The starting design is an antibody Fv against a lysozyme inhibitor LprI-like N-terminal domain-containing protein from Pseudovibrio axinellae. It sits on a mostly helical surface, with the heavy chain making nearly all the contacts. What follows are computed structures and predicted changes in binding, with nothing measured.

Target: MKSFQKLFFCFSLILIHSAISATAQTPTKQEIEVIAKCVENRGGGYPAMACYGEVTEECIGEAYQNSKMVYCAVQEYMIWDQRLNAAYQKIMKVAKPQVKTSLKSAQKSWIKFRDETCSANAMVFEGGTLASLIMADCLSEQTAVRSLQLEQFITEADLFD

Starting design: VH: EVQLVESGGGLVQPGGSLRLSCAASGFTSLRFAFHWVRQAPGKGLEWVAYIDIRKGDTSYADSVKGRFTISADTSKNTAYLQMNSLRAEDTAVYYCARTFSFGKKQIAHLYWGQGTLVTVSS VL: DIQMTQSPSSLSASVGDRVTITCRASQSISIFLAWYQQKPGKAPKLLIYSASSLQSGVPSRFSGSRSGTDFTLTISSLQPEDFATYYCQQLGSTNWTFGQGTKVEIK

Backbone model:
Amino acid sequence: MKSFQKLFFCFSLILIHSAISATAQTPTKQEIEVIAKCVENRGGGYPAMACYGEVTEECIGEAYQNSKMVYCAVQEYMIWDQRLNAAYQKIMKVAKPQVKTSLKSAQKSWIKFRDETCSANAMVFEGGTLASLIMADCLSEQTAVRSLQLEQFITEADLFD
Amino acid sequence: EVQLVESGGGLVQPGGSLRLSCAASGFTSLRFAFHWVRQAPGKGLEWVAYIDIRKGDTSYADSVKGRFTISADTSKNTAYLQMNSLRAEDTAVYYCARTFSFGKKQIAHLYWGQGTLVTVSS
Amino acid sequence: DIQMTQSPSSLSASVGDRVTITCRASQSISIFLAWYQQKPGKAPKLLIYSASSLQSGVPSRFSGSRSGTDFTLTISSLQPEDFATYYCQQLGSTNWTFGQGTKVEIK
Repeated sequence: MKSFQKLFFCFSLILIHSAISATAQTPTKQEIEVIAKCVENRGGGYPAMACYGEVTEECIGEAYQNSKMVYCAVQEYMIWDQRLNAAYQKIMKVAKPQVKTSLKSAQKSWIKFRDETCSANAMVFEGGTLASLIMADCLSEQTAVRSLQLEQFITEADLFD
Repeated sequence: EVQLVESGGGLVQPGGSLRLSCAASGFTSLRFAFHWVRQAPGKGLEWVAYIDIRKGDTSYADSVKGRFTISADTSKNTAYLQMNSLRAEDTAVYYCARTFSFGKKQIAHLYWGQGTLVTVSS
Repeated sequence: DIQMTQSPSSLSASVGDRVTITCRASQSISIFLAWYQQKPGKAPKLLIYSASSLQSGVPSRFSGSRSGTDFTLTISSLQPEDFATYYCQQLGSTNWTFGQGTKVEIK
């Protein structure tokens, strides 16, 4: 296992572990395709933020139980996390050394920003299952924004490679 | 620190128009929808309109449908309520409110402004 | 639309009394219910969110509970500043609905 890949996955997994508390989940192939097609149809970037929430909303459907809503938010978070990791690895393969160094530093700062922002949002609900829902959804939204930023950056990095 | 500030209220004649603004600060998520709620003098609270700033989806109370339009400018963190064809029964204090929205469900993480008075009088 | 049936519409009580106000939702709204206090000429003040969670700065004499679609606001020992109108609100949908309110009056 390569140290850089392990470290990056560890950061992502640590935050998921904090939000969910126990059970490992995996997004379905169908759910992954919902996000992928939505982002493609909107051309990436900021317009593709309309895709945030699509898996969560379909998964919840008519359910009112907090545990189901948390499960659904985690499903979508994992999809955006997979997209973020893929974009990051693609940049690390092709970017110039100075760009790699700056982006690695930016990613560390972003992870800290995400964690602190989402913890603050969850604290309004004093812990418990609703706090878990707020945490999971916050992680999903922040990771969606970052994923789309890095995917946009890949387009720009290709121009200068 | 979350803050909502309404503006644009005032005195207007029946059939007139008025535009309310709600300036928001301290919100960090696209999941915070905007709502307008009104309260006529001596009456209870009545929901007026909703906008999802992520998708732009809107919904209106039957009493205002076709006359009122809610909108948002995400770059300014501001929602608007355009009120046309105003009637005397539209006289109320208008509150801006925000809540964490999850699909169609609204988490009771609710913030209210101080309200702005609209008076529709001959 | 989800209808909220709030009762009673008014009540008279003395300082120190235990006061109970109820709301019933026309369908399941899970925990997505809020309670407000409103005094004349003031904006509504959030007391309870998520059916039973006490808002920051609200005295511990206020509590909320849920049993299915029935929700209860309790004031364990009424204080002079608690004479006000109380509203419940469902947040289980985009189209919010409020109970009609309960006016709590002295004696």

Binder residues carry H: for heavy or L: for light, while target residues have no prefix. Numbering runs sequentially along each chain.

H:Arg31, H:Arg54 and H:Lys55 face the acidic Asp137, Glu54 and Glu57. CDR-H3 lies across hydrophobic ground that includes Phe125, Leu130, Leu133 and Ile134, and the light chain touches Tyr64. Each trial is compared with the baseline, the best design so far.

## Trial 1

What happens if we change H:arginine 31 to lysine?

Prediction: The effect is negative. In CDR-H1, the arginine forms a salt bridge with Asp137, hydrogen-bonds to Tyr52 and packs against both. The lysine variant cannot be placed reliably. Since lysine keeps the charge, arginine's flat guanidinium group, with its wider hydrogen-bonding ability, probably matters too.

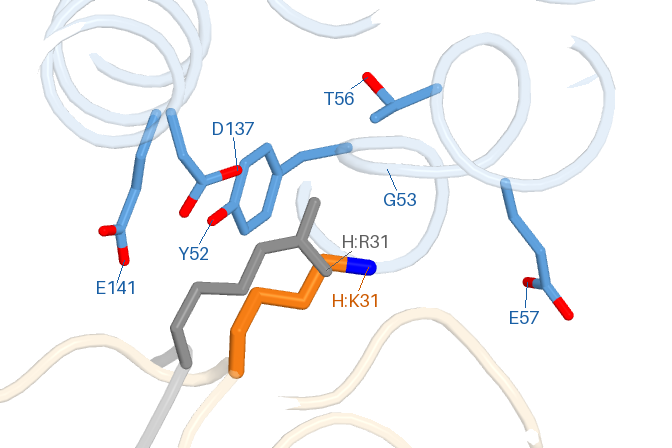
H:Arg31 to lysine near Tyr52 and Asp137, with the old side chain gray, the new one orange and target residues blue. Dashes in these pictures mark polar contacts in a single prediction; the text follows the consensus of the predictions, so the two can differ.

## Trial 2

How does L:glutamine 55 to leucine fare?

Prediction: The effect is positive. This CDR-L2 glutamine has no lasting contact with the target, whereas leucine packs against Phe125. A nonpolar side chain plausibly covers that aromatic ring better than an amide does. The swap joins the baseline.

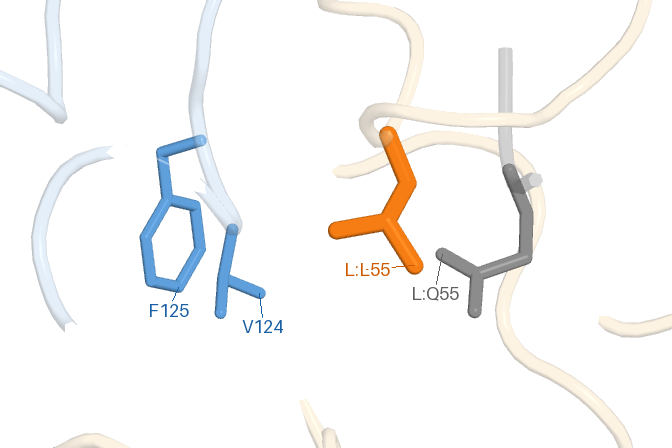
L:Gln55 to leucine, beside Val124 and Phe125.

## Trial 3

What about H:leucine 30 to tyrosine?

Prediction: The effect is neutral. Both residues pack against Tyr52 and hydrogen-bond to Glu141 through their backbone, a bond that needs no particular side chain. Tyrosine also reaches Met49, but the added contact brings no evident benefit, so leucine stays.

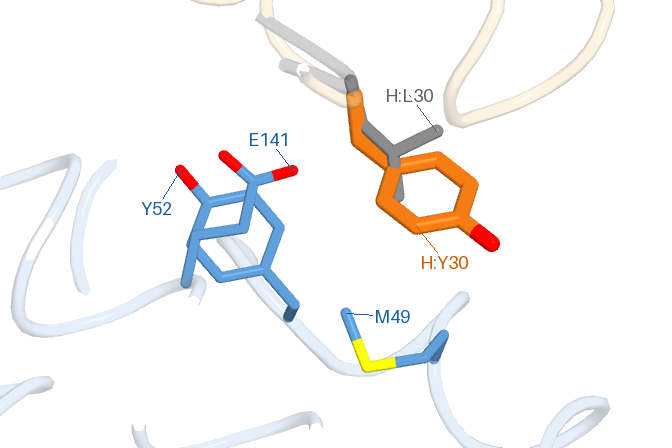
H:Leu30 to tyrosine, with Met49, Tyr52 and Glu141.

## Trial 4

What follows from H:lysine 105 to tyrosine?

Prediction: This swap has a positive effect. The CDR-H3 lysine hydrogen-bonds to the backbone of Ala63, and tyrosine bonds to that of Glu62 instead. Meanwhile, H:Lys104 gains a salt bridge with Glu62 and H:Arg54 settles against Gly53. The benefit may therefore come partly from better-placed neighbours. We carry the tyrosine forward.

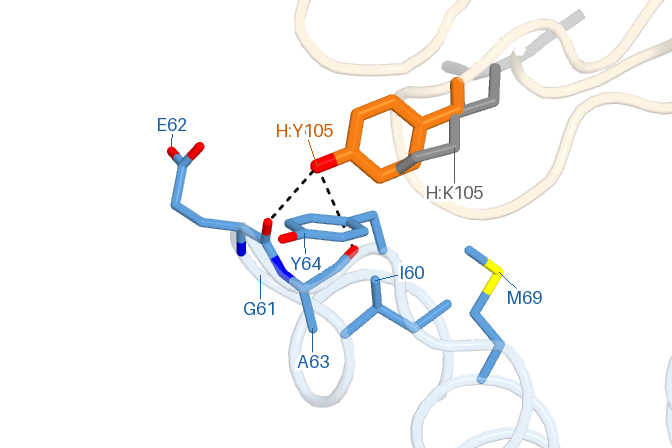
H:Lys105 to tyrosine, near Glu62, Ala63 and Tyr64.

## Trial 5

Suppose we combine L:isoleucine 31 to tryptophan with L:tyrosine 49 to phenylalanine?

Prediction: The effect is strongly negative. In CDR-L1, isoleucine rests on Tyr64, but the bulkier tryptophan finds no stable contact. At framework position 49, phenylalanine still packs against Leu130 but lacks the hydroxyl to bond with its backbone. L:Ser56 also loses hold of Phe125 and Glu126. Either swap could be responsible, and neither is kept.

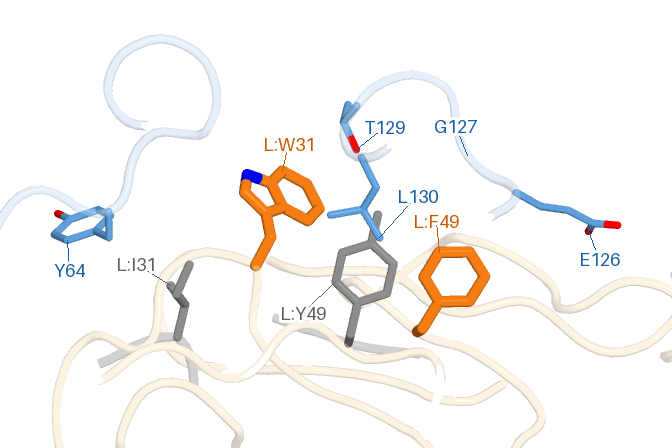
L:Ile31 to tryptophan and L:Tyr49 to phenylalanine, with Tyr64, Glu126 and Leu130.

## Trial 6

Within CDR-H3, what do H:glycine 103 to histidine and H:lysine 104 to tryptophan do together?

Prediction: Their effect is large and negative. Glycine grazes Glu57 and Ile60, while histidine holds no consistent contact. Tryptophan trades the salt bridge with Glu62 for packing against Glu57, Ile60 and Met69. The binder shifts, and H:Arg31 loses its hydrogen bond to Tyr52. The loop may lack room for so much bulk, though we cannot separate the swaps.

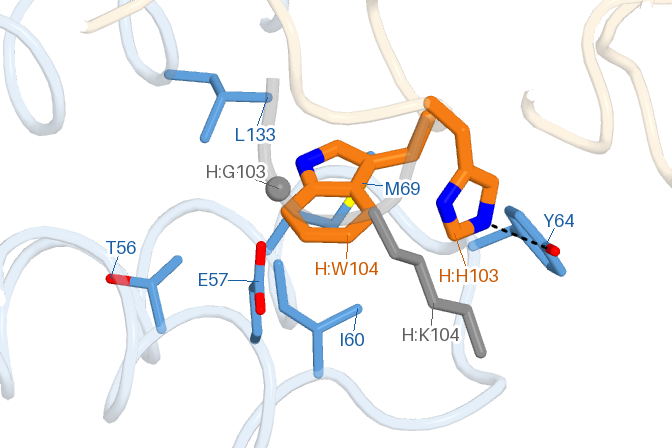
H:Gly103 to histidine and H:Lys104 to tryptophan near Glu57, Ile60 and Met69, with the old binder laid onto the new pose.

## Trial 7

How about H:phenylalanine 100 to tyrosine with H:leucine 110 to alanine?

Prediction: The net effect is neutral. At position 100, tyrosine keeps Leu130 and Ile134, loses Leu133 and adds a hydrogen bond to Asp137. At 110, leucine packs against Phe125 and Leu130, while the small alanine only brushes Phe125. H:Ile107 and L:Tyr49 gain packing, but L:Ser56 disengages. Gains and losses may cancel, and the baseline stands.

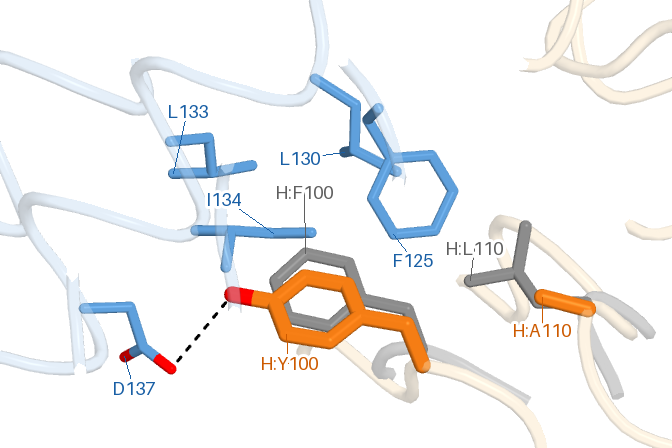
H:Phe100 to tyrosine and H:Leu110 to alanine, with Phe125, Leu130, Ile134 and Asp137.

## Trial 8

What if we try H:leucine 110 to glutamate?

Prediction: The effect is again neutral. Glutamate gives up Phe125 and Leu130 and scarcely reaches Val124, while H:Arg54 and H:Lys55 lose their salt bridges to Glu57. However, H:Phe100 picks up Phe125 and H:Ile107 picks up Leu130. Such compensation could explain why position 110 seems tolerant. Leucine remains.

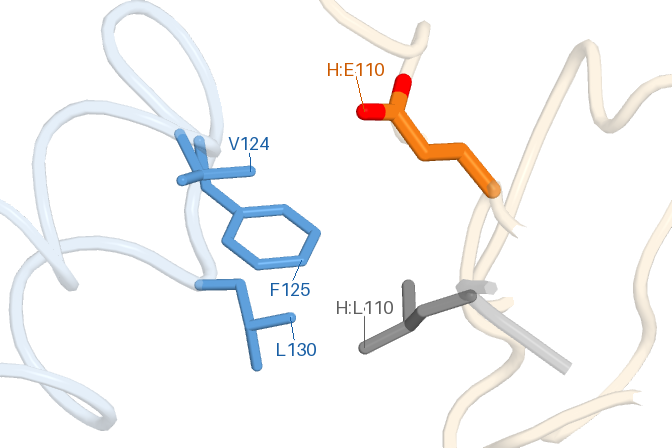
H:Leu110 to glutamate, beside Val124, Phe125 and Leu130.

## Trial 9

What comes of pairing H:serine 29 to arginine with H:arginine 54 to phenylalanine?

Prediction: A negative effect results. Position 29 exchanges a hydrogen bond to Glu141 for a salt bridge with Asp137. In CDR-H2, arginine 54 pairs with Glu54 and Glu57 and bonds to the backbone of Tyr52. Phenylalanine can do none of this and packs against Tyr46 and Met49 instead. H:Leu30 and H:Arg31 also lose contacts with Tyr52. The missing charge at 54 is a plausible cause, but this pair cannot establish that.

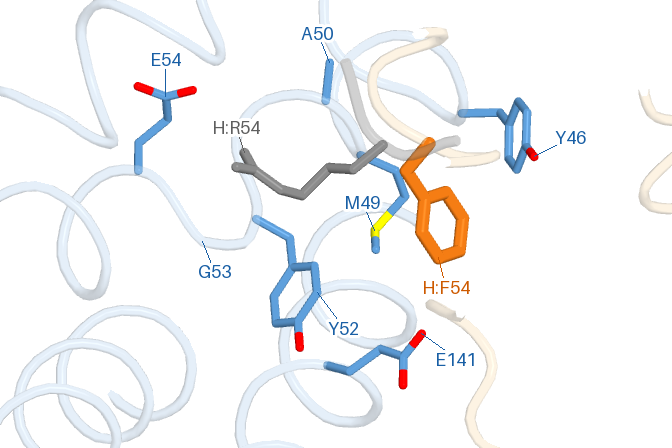
H:Arg54 to phenylalanine, with Tyr46, Met49, Tyr52 and Glu54.

## Trial 10

How does the design respond to L:serine 56 to glycine?

Prediction: The effect is negative. Serine lies against Phe125 and hydrogen-bonds to the backbone of Glu126, and glycine sustains neither contact. Even a small side chain appears useful here, and glycine's flexibility may also loosen CDR-L2. We keep serine.

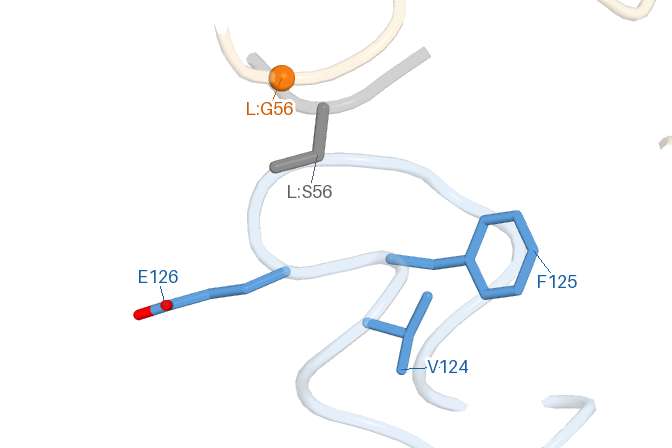
L:Ser56 to glycine, near Val124, Phe125 and Glu126.

## Trial 11

What should we expect from H:phenylalanine 102 to asparagine?

Prediction: The swap has a strongly negative effect. The CDR-H3 ring packs among Thr56, Ile60, Met69, Leu133 and Asp137. With asparagine, no dependable binding arrangement emerges. A short, polar amide probably cannot fill this largely nonpolar site, suggesting that the ring serves as an anchor.

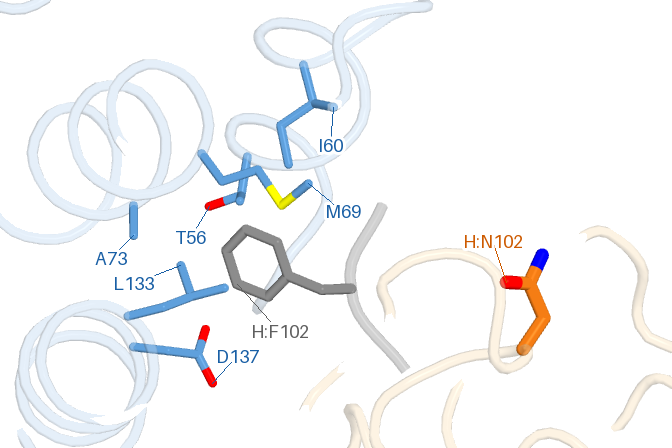
H:Phe102 to asparagine among Ile60, Met69 and Leu133, with the variant laid onto the earlier design's pose.

## Trial 12

And H:arginine 54 to glutamine?

Prediction: Here the effect is sharply negative. Arginine packs along Tyr52 and Gly53 while pairing with Glu54 and Glu57. Glutamine can hydrogen-bond but is shorter and uncharged, and the variant's position on the target is uncertain. Consistent with the phenylalanine of trial 9, this acidic patch seems to need a long, positive side chain.

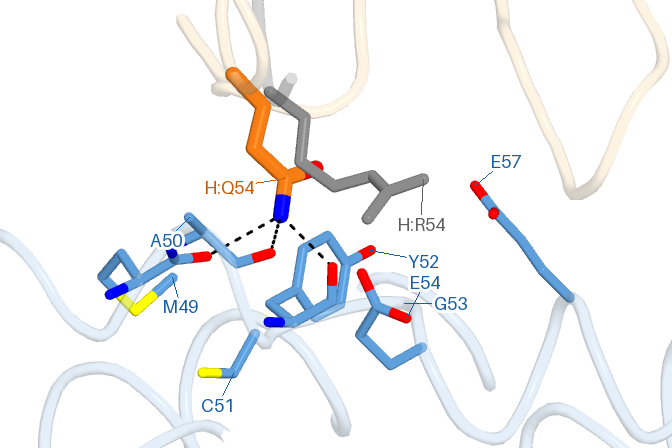
H:Arg54 to glutamine, with Tyr52, Glu54 and Glu57.

## Trial 13

What happens with both H:arginine 31 to asparagine and H:lysine 104 to asparagine?

Prediction: The pair's effect is strongly negative. It removes the charges that engage Asp137 and Glu62, respectively, and leaves no trustworthy model of the complex. Trial 1 suggests that losing the arginine is harmful by itself, but the lysine's share remains unknown.

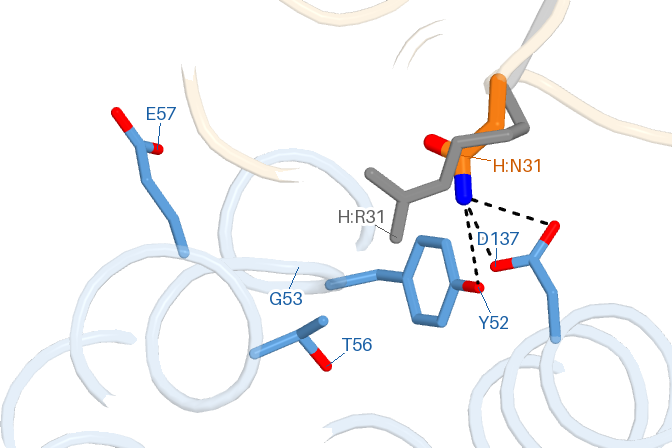
H:Arg31 to asparagine, near Tyr52, Glu57 and Asp137.

## Trial 14

What do we get from H:phenylalanine 100 to tyrosine with H:isoleucine 107 to threonine?

Prediction: Together they have a positive effect. Tyrosine keeps Ile134 and moves from Leu130 and Leu133 onto Phe125. Threonine packs against Leu130, where the baseline's isoleucine has no persistent contact. H:Phe102 trades Thr56 for Ile134, H:Leu110 reaches Val124, and L:Tyr49 bonds to the backbone of Phe125, although contacts with Glu62 and Tyr64 are lost. CDR-H3 may simply fit the hydrophobic patch better. Neither swap is tested alone, so the credit goes to the pair, and both are kept.

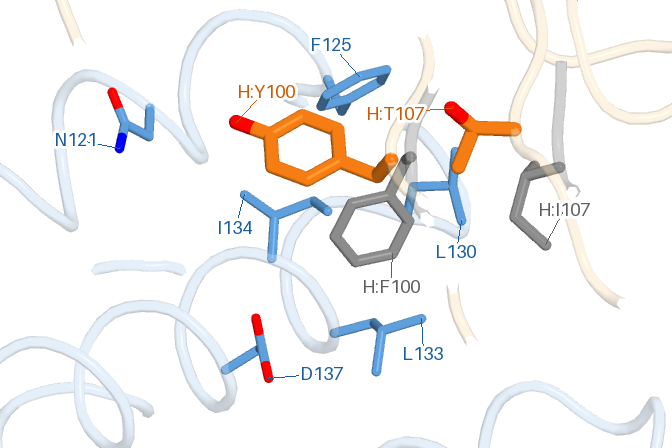
H:Phe100 to tyrosine and H:Ile107 to threonine, with Phe125, Leu130 and Ile134.

## What the target wants

The best design carries L:Leu55, H:Tyr100, H:Tyr105 and H:Thr107. It is predicted to bind far better than the start, with moderate confidence in the modelled interface.

Final design: VH: EVQLVESGGGLVQPGGSLRLSCAASGFTSLRFAFHWVRQAPGKGLEWVAYIDIRKGDTSYADSVKGRFTISADTSKNTAYLQMNSLRAEDTAVYYCARTYSFGKYQTAHLYWGQGTLVTVSS VL: DIQMTQSPSSLSASVGDRVTITCRASQSISIFLAWYQQKPGKAPKLLIYSASSLLSGVPSRFSGSRSGTDFTLTISSLQPEDFATYYCQQLGSTNWTFGQGTKVEIK

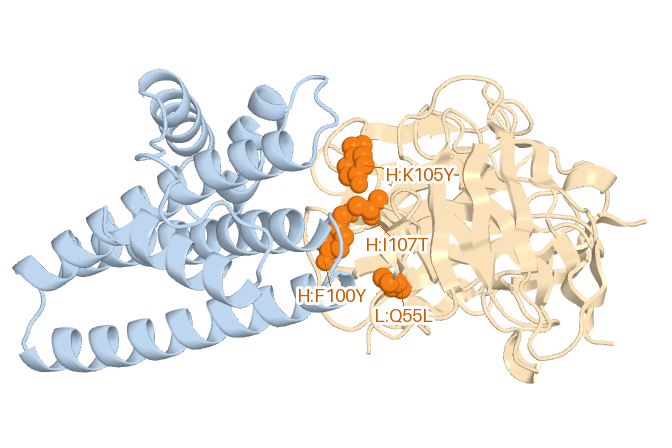
The final complex, with the target pale blue, the binder pale orange and side chains that differ from the start as orange spheres.

The predictions favor arginine at H:31 and H:54, facing Tyr52 and the acidic Glu54, Glu57 and Asp137, and a large hydrophobic ring at H:102, against Leu133 and Ile134. Around Val124, Phe125 and Leu130, they favor leucine at L:55, serine at L:56 and tyrosine at H:105, along with H:Tyr100 and H:Thr107 as a pair. H:30 and H:110 appear more forgiving.

They argue against replacing either arginine, even with lysine at H:31, putting a small polar residue at H:102, or trimming L:56 to glycine. They also disfavor enlarging H:103 and H:104 together, and combining tryptophan at L:31 with the loss of the L:Tyr49 hydroxyl.